The target is a Zn-ribbon domain-containing OB-fold protein from Pseudonocardiaceae, or possibly one domain of it.

Target sequence: MTIETRAGVQEEFGLGDWIHAPLEDLDPDQMLFWDGLKEHVFTLCHCTVCDAWYWPQTLCPNHGAIPEVGQMEWVPSSGRGTIFARVIVHQVTDPAFAGEVPYGLIVVELEEGPLFVCRMITKGDPYDAAIGDPVEVVYCDSDRAGHTLPLFAPVGEWTR

Starting minibinder sequence: PKIRIENSKDSKIAVSFVKYFIKREYFGGFGGDDDDDDFDFEELEEKFIKFLKKNPDLEVYDVN

Folding the sequences together gives this model.
Amino acid sequence: MTIETRAGVQEEFGLGDWIHAPLEDLDPDQMLFWDGLKEHVFTLCHCTVCDAWYWPQTLCPNHGAIPEVGQMEWVPSSGRGTIFARVIVHQVTDPAFAGEVPYGLIVVELEEGPLFVCRMITKGDPYDAAIGDPVEVVYCDSDRAGHTLPLFAPVGEWTR
Amino acid sequence: PKIRIENSKDSKIAVSFVKYFIKREYFGGFGGDDDDDDFDFEELEEKFIKFLKKNPDLEVYDVN
Repeated sequence: MTIETRAGVQEEFGLGDWIHAPLEDLDPDQMLFWDGLKEHVFTLCHCTVCDAWYWPQTLCPNHGAIPEVGQMEWVPSSGRGTIFARVIVHQVTDPAFAGEVPYGLIVVELEEGPLFVCRMITKGDPYDAAIGDPVEVVYCDSDRAGHTLPLFAPVGEWTR
Repeated sequence: PKIRIENSKDSKIAVSFVKYFIKREYFGGFGGDDDDDDFDFEELEEKFIKFLKKNPDLEVYDVN
């Protein structure tokens, strides 16, 4: 598997064998999010009226149940945030992850506001990244599934 | 401070979330068993985030 940052640096990564969630099981309105990831773009849903950002919801809570055309857009975001919560996982829930423990599962507070749950990827010990630390998106391309997962890493760890 | 999660109700929420998140995100579901699709993952995620707001730095181990 290949990891690439926004700076274009690629690093081969042994994350085991895995498959993205099937696209047919995803909300059609969220398909643009996953399509953006294939282009290494981390998008968020943005309300053009409130200038507010949302994920994964595609409806603005301030404007009623039926959005007007053009009100909600998937827009490129910073791909940056801070660690809001950190879970160090020692549990082996699937044999494919037996060599991966311990690993970090984090909630990122994105600069734009939304909370985003993802796997944290570190070159070293997952304990070295702490709550409040800045993180940035790294894109994990799956050759098998033809999909891309967004992982987050401590800023600068996967670039320069 | 870290919390070891093994044997509480909130521990079971975290253990379950990790299990289903990994299966959903990395394995595309449960090998064609659609009966588990009645499982409300969004509800589990909401409970998990609520728990993390109180306990934001956790370690999750296998339940004995």

All structures and binding effects described here are computed, not measured.

## Variant 1

With E25M and E45Y in the binder, predicted affinity rises. Both glutamates, one on each helix, only graze the target. Met25 now packs against target Trp34, Trp55 and Phe116, while Tyr45 meets target Trp55, Pro56 and Val117 and hydrogen-bonds to the backbone of Leu115 and Val117. This hydrophobic patch probably suits the new side chains better than charged ones. Both mutations are carried forward.

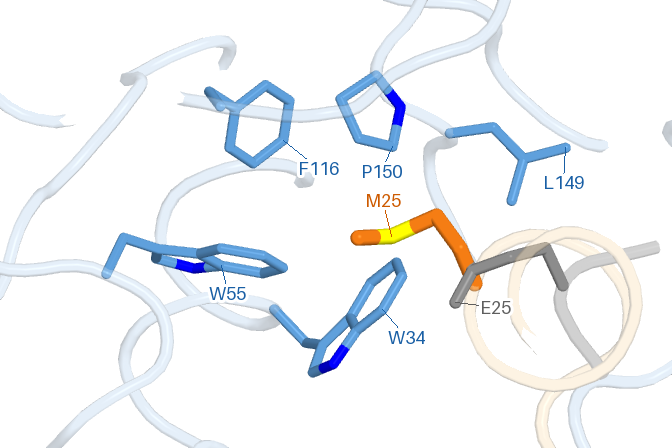
E25M near target Trp34, Trp55 and Phe116, with the old side chain gray, the new one orange and target residues blue. The close-ups each come from a single predicted structure, whose polar contacts are dashed; only those that persist from model to model count as bonds in the text.

## Variant 2

Carrying G29Y, L52E, L58Q and Y61L, the binder is predicted to be far weaker than the best design so far. No reliable pose emerges, so the new contacts are unknown. Binder Leu52 and Leu58 both rest on target Val87 beforehand, and polar replacements may be poorly tolerated there.

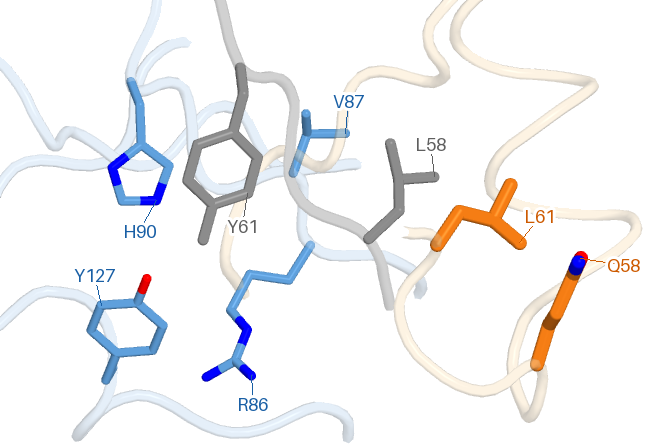
Y61L and L58Q, overlaid on the earlier design's pose, near target Arg86, Val87 and His90.

## Variant 3

For F27Y and F41V, predicted binding is down. On the first helix, binder Phe27 contacts target Trp18, Ala21, Asp94, Ala96 and Phe97, but tyrosine keeps only Ala21, perhaps because its hydroxyl fits poorly. On the second, the shorter Val41 loses target Pro56. Either loss could matter.

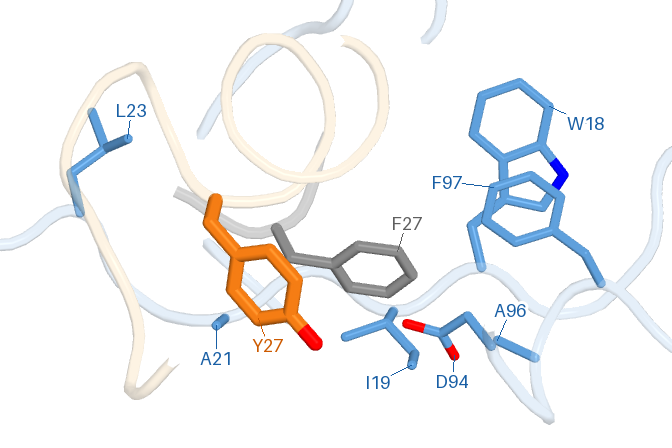
F27Y near target Trp18, Ala21, Asp94 and Phe97.

## Variant 4

The expected effect of G29N and E42Q on affinity is negligible. In a binder loop, Asn29 gains a backbone hydrogen bond with target Glu24, and binder Gln42 lies against target Gln57 as the glutamate does. Neither mutation is retained from this variant.

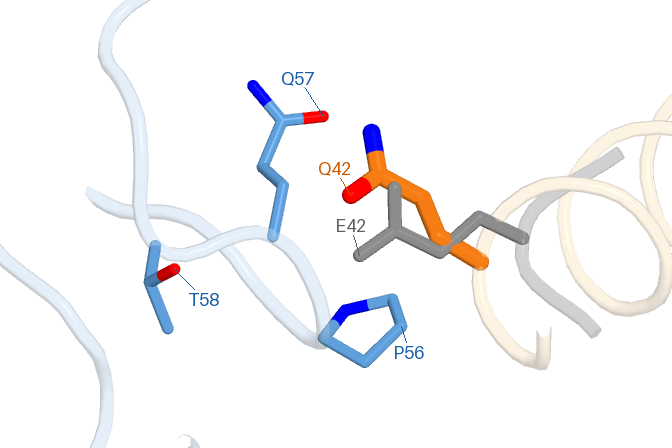
E42Q near target Pro56, Gln57 and Thr58.

## Variant 5

When F21L and E59A are introduced, predicted affinity falls. Binder Leu21 no longer holds the phenylalanine's contacts with target Leu105 and Val117. On the binder's second strand, Ala59 gives up hydrogen bonds to target His90 and Tyr127. Both replacements seem too short to reach these partners.

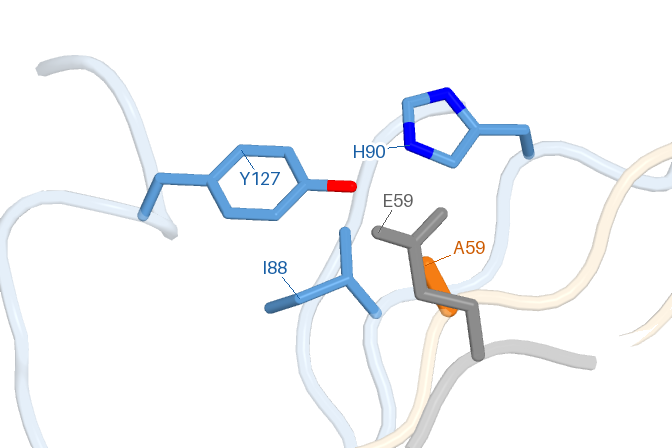
E59A near target Ile88, His90 and Tyr127.

## Variant 6

With D57N and L58F, the binder is predicted to be weaker than the best design so far. Neutral Asn57 turns the salt bridge with target Arg86 into a hydrogen bond. Binder Phe58 preserves the backbone pairing and the contact with target Val87, although binder Leu52 loses that valine. Lost charge or added bulk could be responsible.

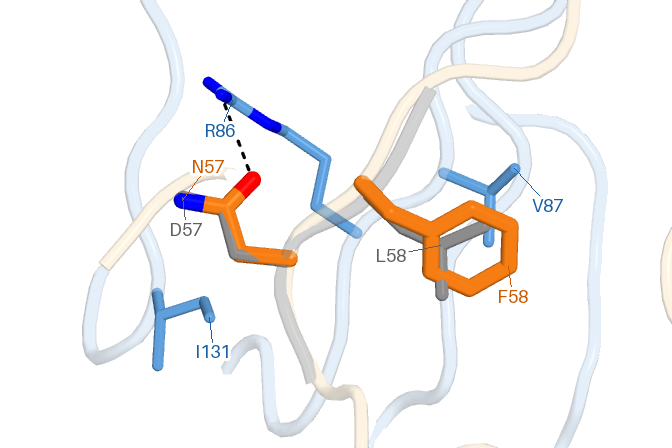
L58F and D57N near target Arg86, Val87 and Ile131.

## Variant 7

Predicted binding goes up with K2L and L58I. Binder Leu2 touches target Tyr127 more lightly than the lysine does, and Ile58 keeps the backbone hydrogen bonds to target Arg86 and Ile88 and the packing on Val87. The contacts do not explain the gain, though β-branched isoleucine generally suits a strand. Both mutations are carried forward.

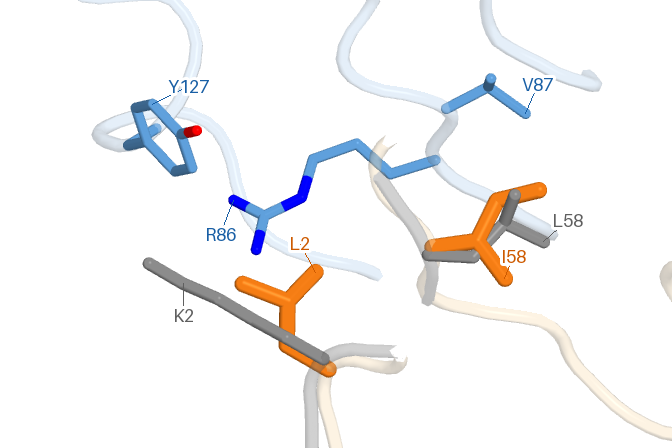
L58I and K2L near target Arg86, Val87 and Tyr127.

## Variant 8

The predicted effect of V15I, F27D, Y45N and E59A is strongly detrimental. Binder Ile15 gains packing on target Gln91, but Asp27 leaves target Trp18 and Phe97, Asn45 only brushes target Trp55, Pro56 and Val117, and Ala59 loses its hydrogen bonds. Weakening three separate anchors at once plausibly accounts for the large drop.

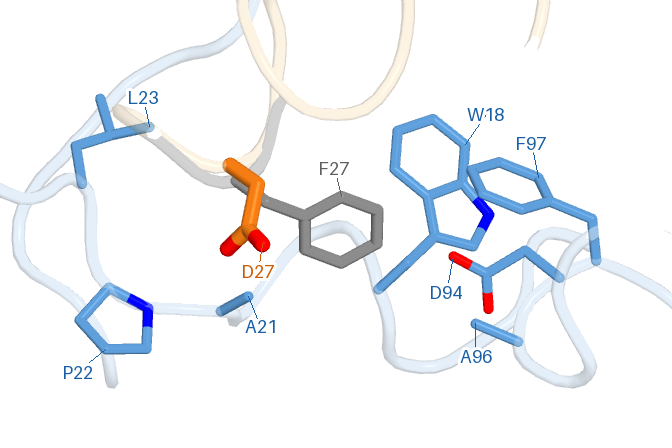
F27D near target Trp18, Asp94, Ala96 and Phe97.

## Variant 9

Introducing V15Y and K19D into the first helix lowers predicted affinity. Binder Tyr15 packs against target Gln91 and hydrogen-bonds to it through its own backbone, while Asp19 keeps the lysine's contact with target Thr93. These contacts offer no reason for the decline.

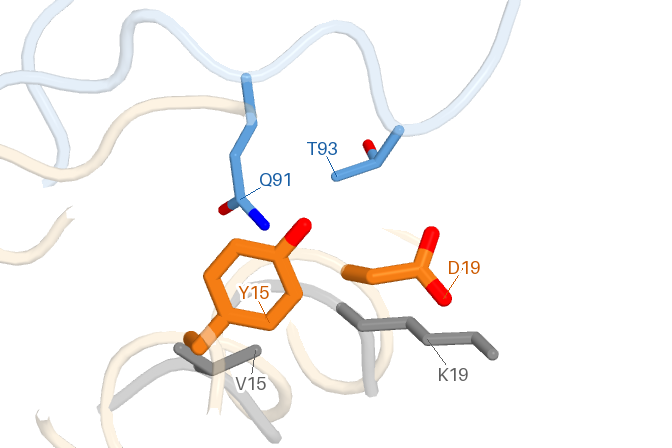
V15Y and K19D near target Gln91 and Thr93.

## Variant 10

Carrying M25Y and F30L, the binder is probably far weaker than the best design so far. The complex cannot be modelled with confidence. A rigid tyrosine may not fit where flexible Met25 lies against target Trp34 and Trp55, but replacing binder Phe30, which rests on target Asp25, could also contribute.

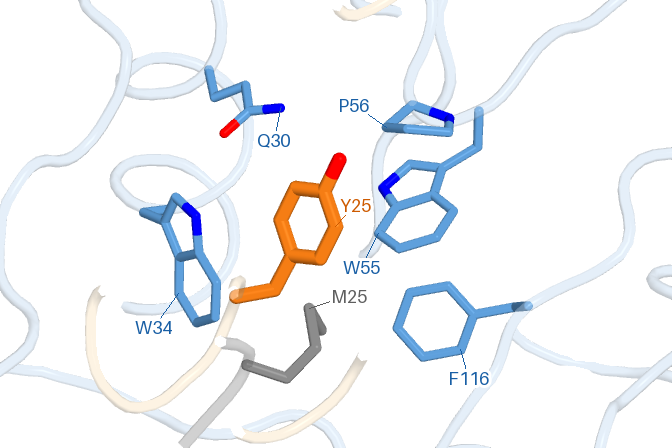
M25Y near target Trp34, Trp55 and Phe116.

## Variant 11

For G28A, E59Q, V60K and V63A, computed binding is down. Both alanines remain peripheral. Binder Gln59 loses the hydrogen bonds to target His90 and Tyr127, and Lys60 loses the backbone pairing with target Ile88, His90 and Gln91. Loosening of this stretch of strand is the likeliest cause.

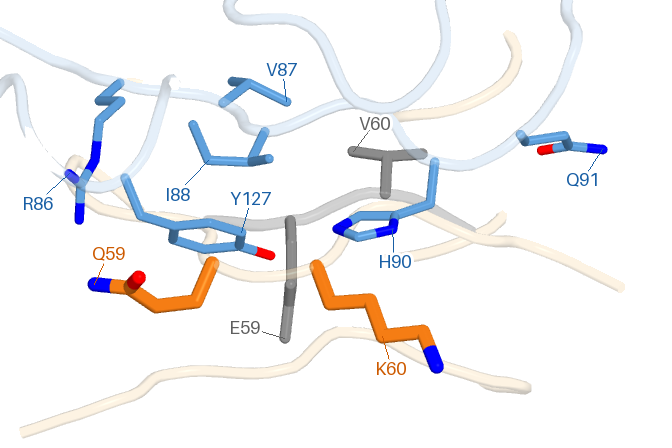
E59Q and V60K near target Ile88, His90, Gln91 and Tyr127.

## Variant 12

The expected effect of K19D, F27L, F30T and E42Q is beneficial. Binder Leu27 retains target Trp18, Asp94, Ala96 and Phe97, so this site does not appear to need a ring. Binder Gln42 adds target Pro56, Asp19 stays on target Thr93, and Thr30 makes no lasting contact. Binder Lys23 also forms a salt bridge with target Asp94. No single mutation can be credited, and all four are carried forward.

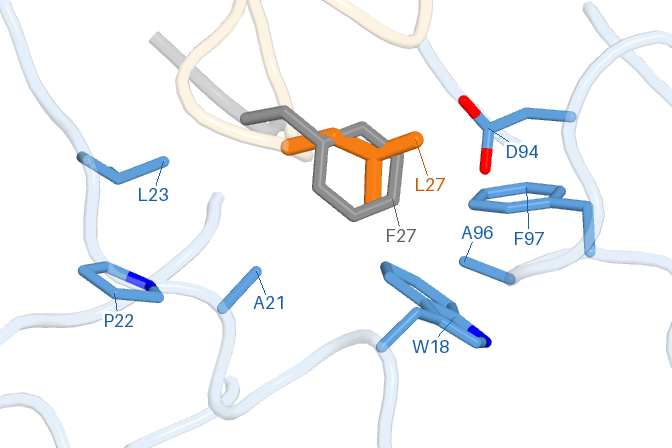
F27L near target Trp18, Asp94, Ala96 and Phe97.

## Variant 13

With N7D and D57N in the binder, predicted affinity falls. Position 7 has no stable contact in either form, while Asn57 again trades the salt bridge with target Arg86 for a hydrogen bond, a plausible cause. The bridge between binder Lys23 and target Asp94 also disappears.

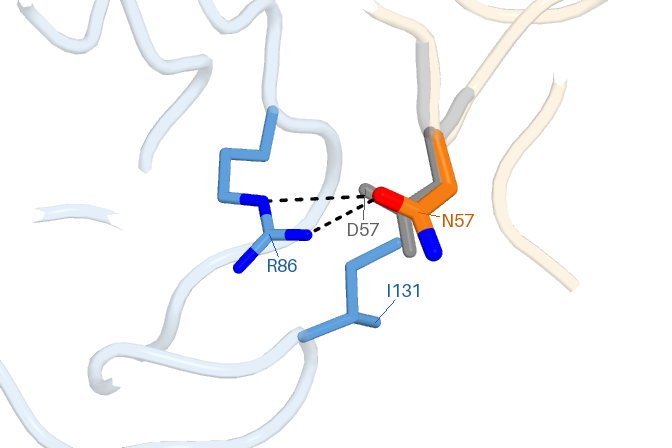
D57N near target Arg86 and Ile131.

## Variant 14

Bearing L27Q and G32L, the binder is expected to be weaker than the best design so far. Binder Gln27 hydrogen-bonds to target His20 and Asp94 but loses Trp18 and Ala96, and Leu32 stays clear of the target. The new polar contacts apparently do not repay the lost nonpolar packing.

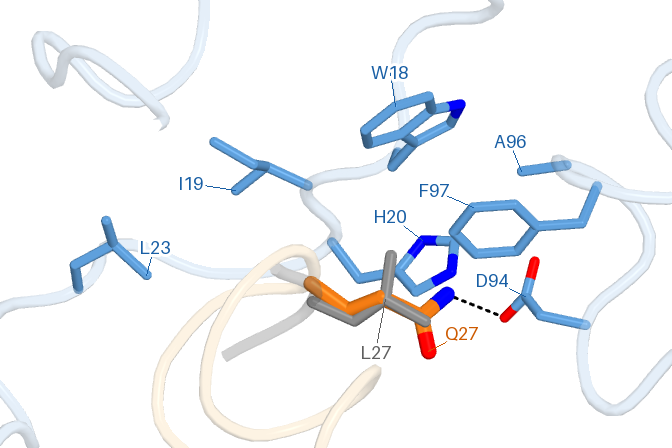
L27Q near target Trp18, His20, Asp94 and Phe97.

## Variant 15

Predicted binding goes down with V60A and D62M. Binder Ala60 keeps the backbone hydrogen bonds to target Ile88 and His90, and Met62 gains packing on target Gln91. These contacts leave the result unexplained, although alanine favors a strand less than valine does.

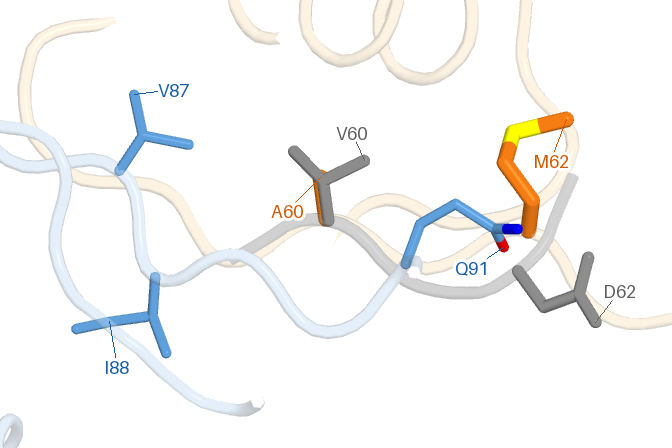
V60A and D62M near target Val87, Ile88 and Gln91.

## Variant 16

The predicted effect of D19N and L27I is detrimental. Binder Asn19 slackens the contact with target Thr93. Binder Ile27 keeps target Asp94 and Phe97 but loses Trp18 and Ala96, suggesting that side-chain shape matters here as well as hydrophobicity.

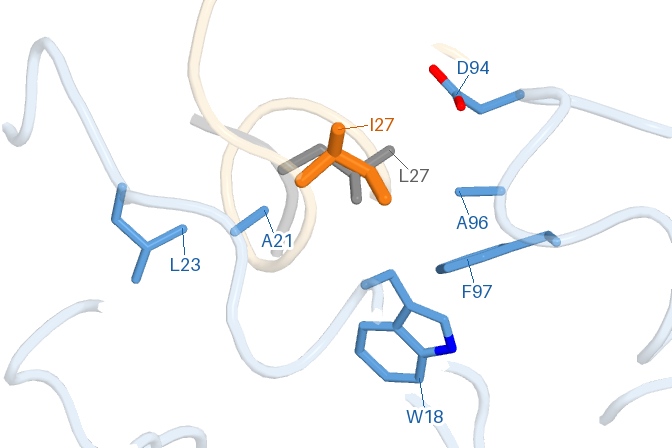
L27I near target Trp18, Asp94, Ala96 and Phe97.

## Variant 17

When D57N and N64D are introduced, predicted affinity drops. The binder's last residue has no consistent contact before or after, and Asn57 once more forfeits the salt bridge with target Arg86. The recurring decline with D57N, whatever accompanies it, suggests that the charge matters.

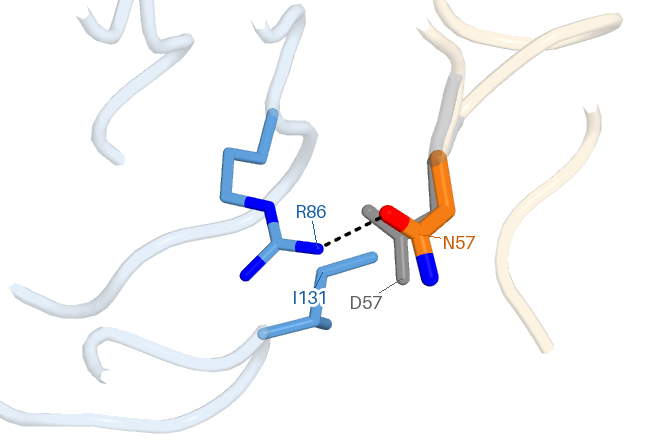
D57N beside target Arg86 and Ile131.

## Variant 18

Carrying V15Q, Y45V, I58V and Y61T, the binder is probably weaker than the best design so far. Binder Gln15 gains a hydrogen bond to target Gln91, but the other replacements are smaller and reach less. Val45 loses target Val117 and all the tyrosine's hydrogen bonds, Val58 loses target Val87, and Thr61 no longer hydrogen-bonds to target His90.

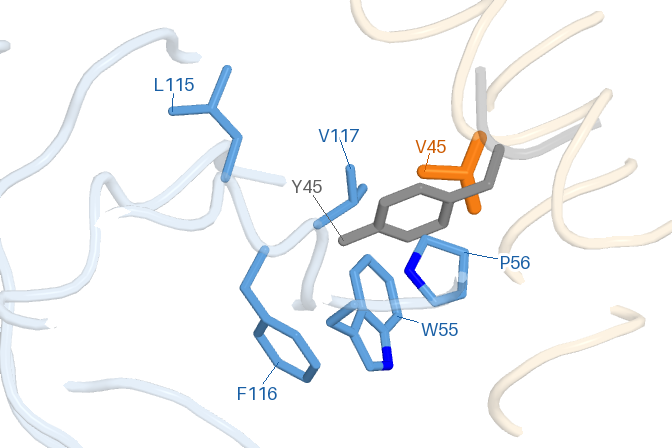
Y45V near target Trp55, Pro56, Leu115 and Val117.

## Variant 19

For Q42E and E59D, predicted binding is down. Binder Glu42 makes only glancing contact with target Pro56 and Gln57. The shorter Asp59 still hydrogen-bonds to target His90 and Tyr127 but loses Ile88, and binder Tyr61 loses its hydrogen bond to His90. Either mutation could account for the decline.

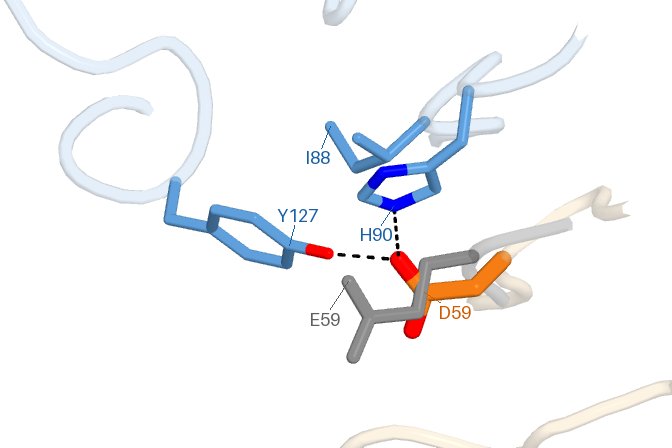
E59D near target Ile88, His90 and Tyr127.

## Final design

The best design overall is variant 12, which carries K2L, K19D, E25M, F27L, F30T, E42Q, E45Y and L58I. It is predicted to bind far better than the starting design, with a confidently modelled interface.

Final sequence: PLIRIENSKDSKIAVSFVDYFIKRMYLGGTGGDDDDDDFDFQELYEKFIKFLKKNPDIEVYDVN

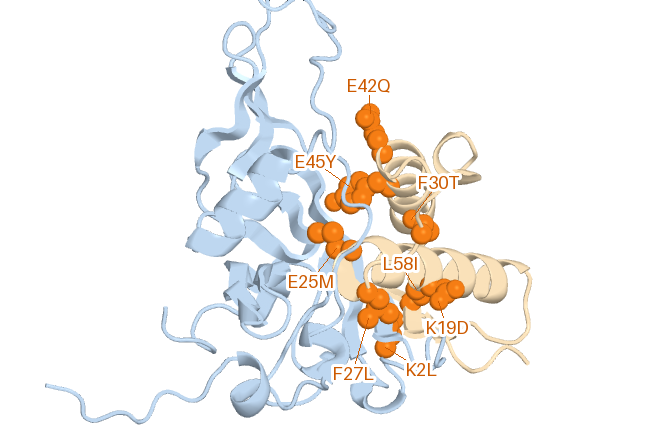
The whole final complex, with the target pale blue, the binder pale orange and side chains that differ from the start as orange spheres.

## What the predictions favor

Because every variant combines mutations, preferences at single positions are inferences. On the binder's helices, the predictions favor well-fitted hydrophobic side chains: Phe21 on target Leu105 and Val117, Met25 on target Trp34 and Phe116, and Leu27 on target Trp18 and Phe97. Binder Tyr26 and Tyr45 combine ring packing with hydrogen bonds to the target backbone, at Arg119 and Pro150 and at Leu115 and Val117, respectively.

The binder's second strand pairs with the target backbone at Arg86, Ile88 and His90. Here the predictions favor Asp57 for its salt bridge with target Arg86, Ile58 over target Val87, and Glu59 for reaching target Ile88, His90 and Tyr127. Val60 continues the pairing, and Tyr61 adds a hydrogen bond to target His90.

The predictions argue against polar residues at binder positions 27, 52 and 58, tyrosine at 25, smaller side chains at 21, 41, 45 and 59, loss of the charge at 57, and lysine or alanine at 60. Extra contacts with target Gln91 do not by themselves assure better predicted binding.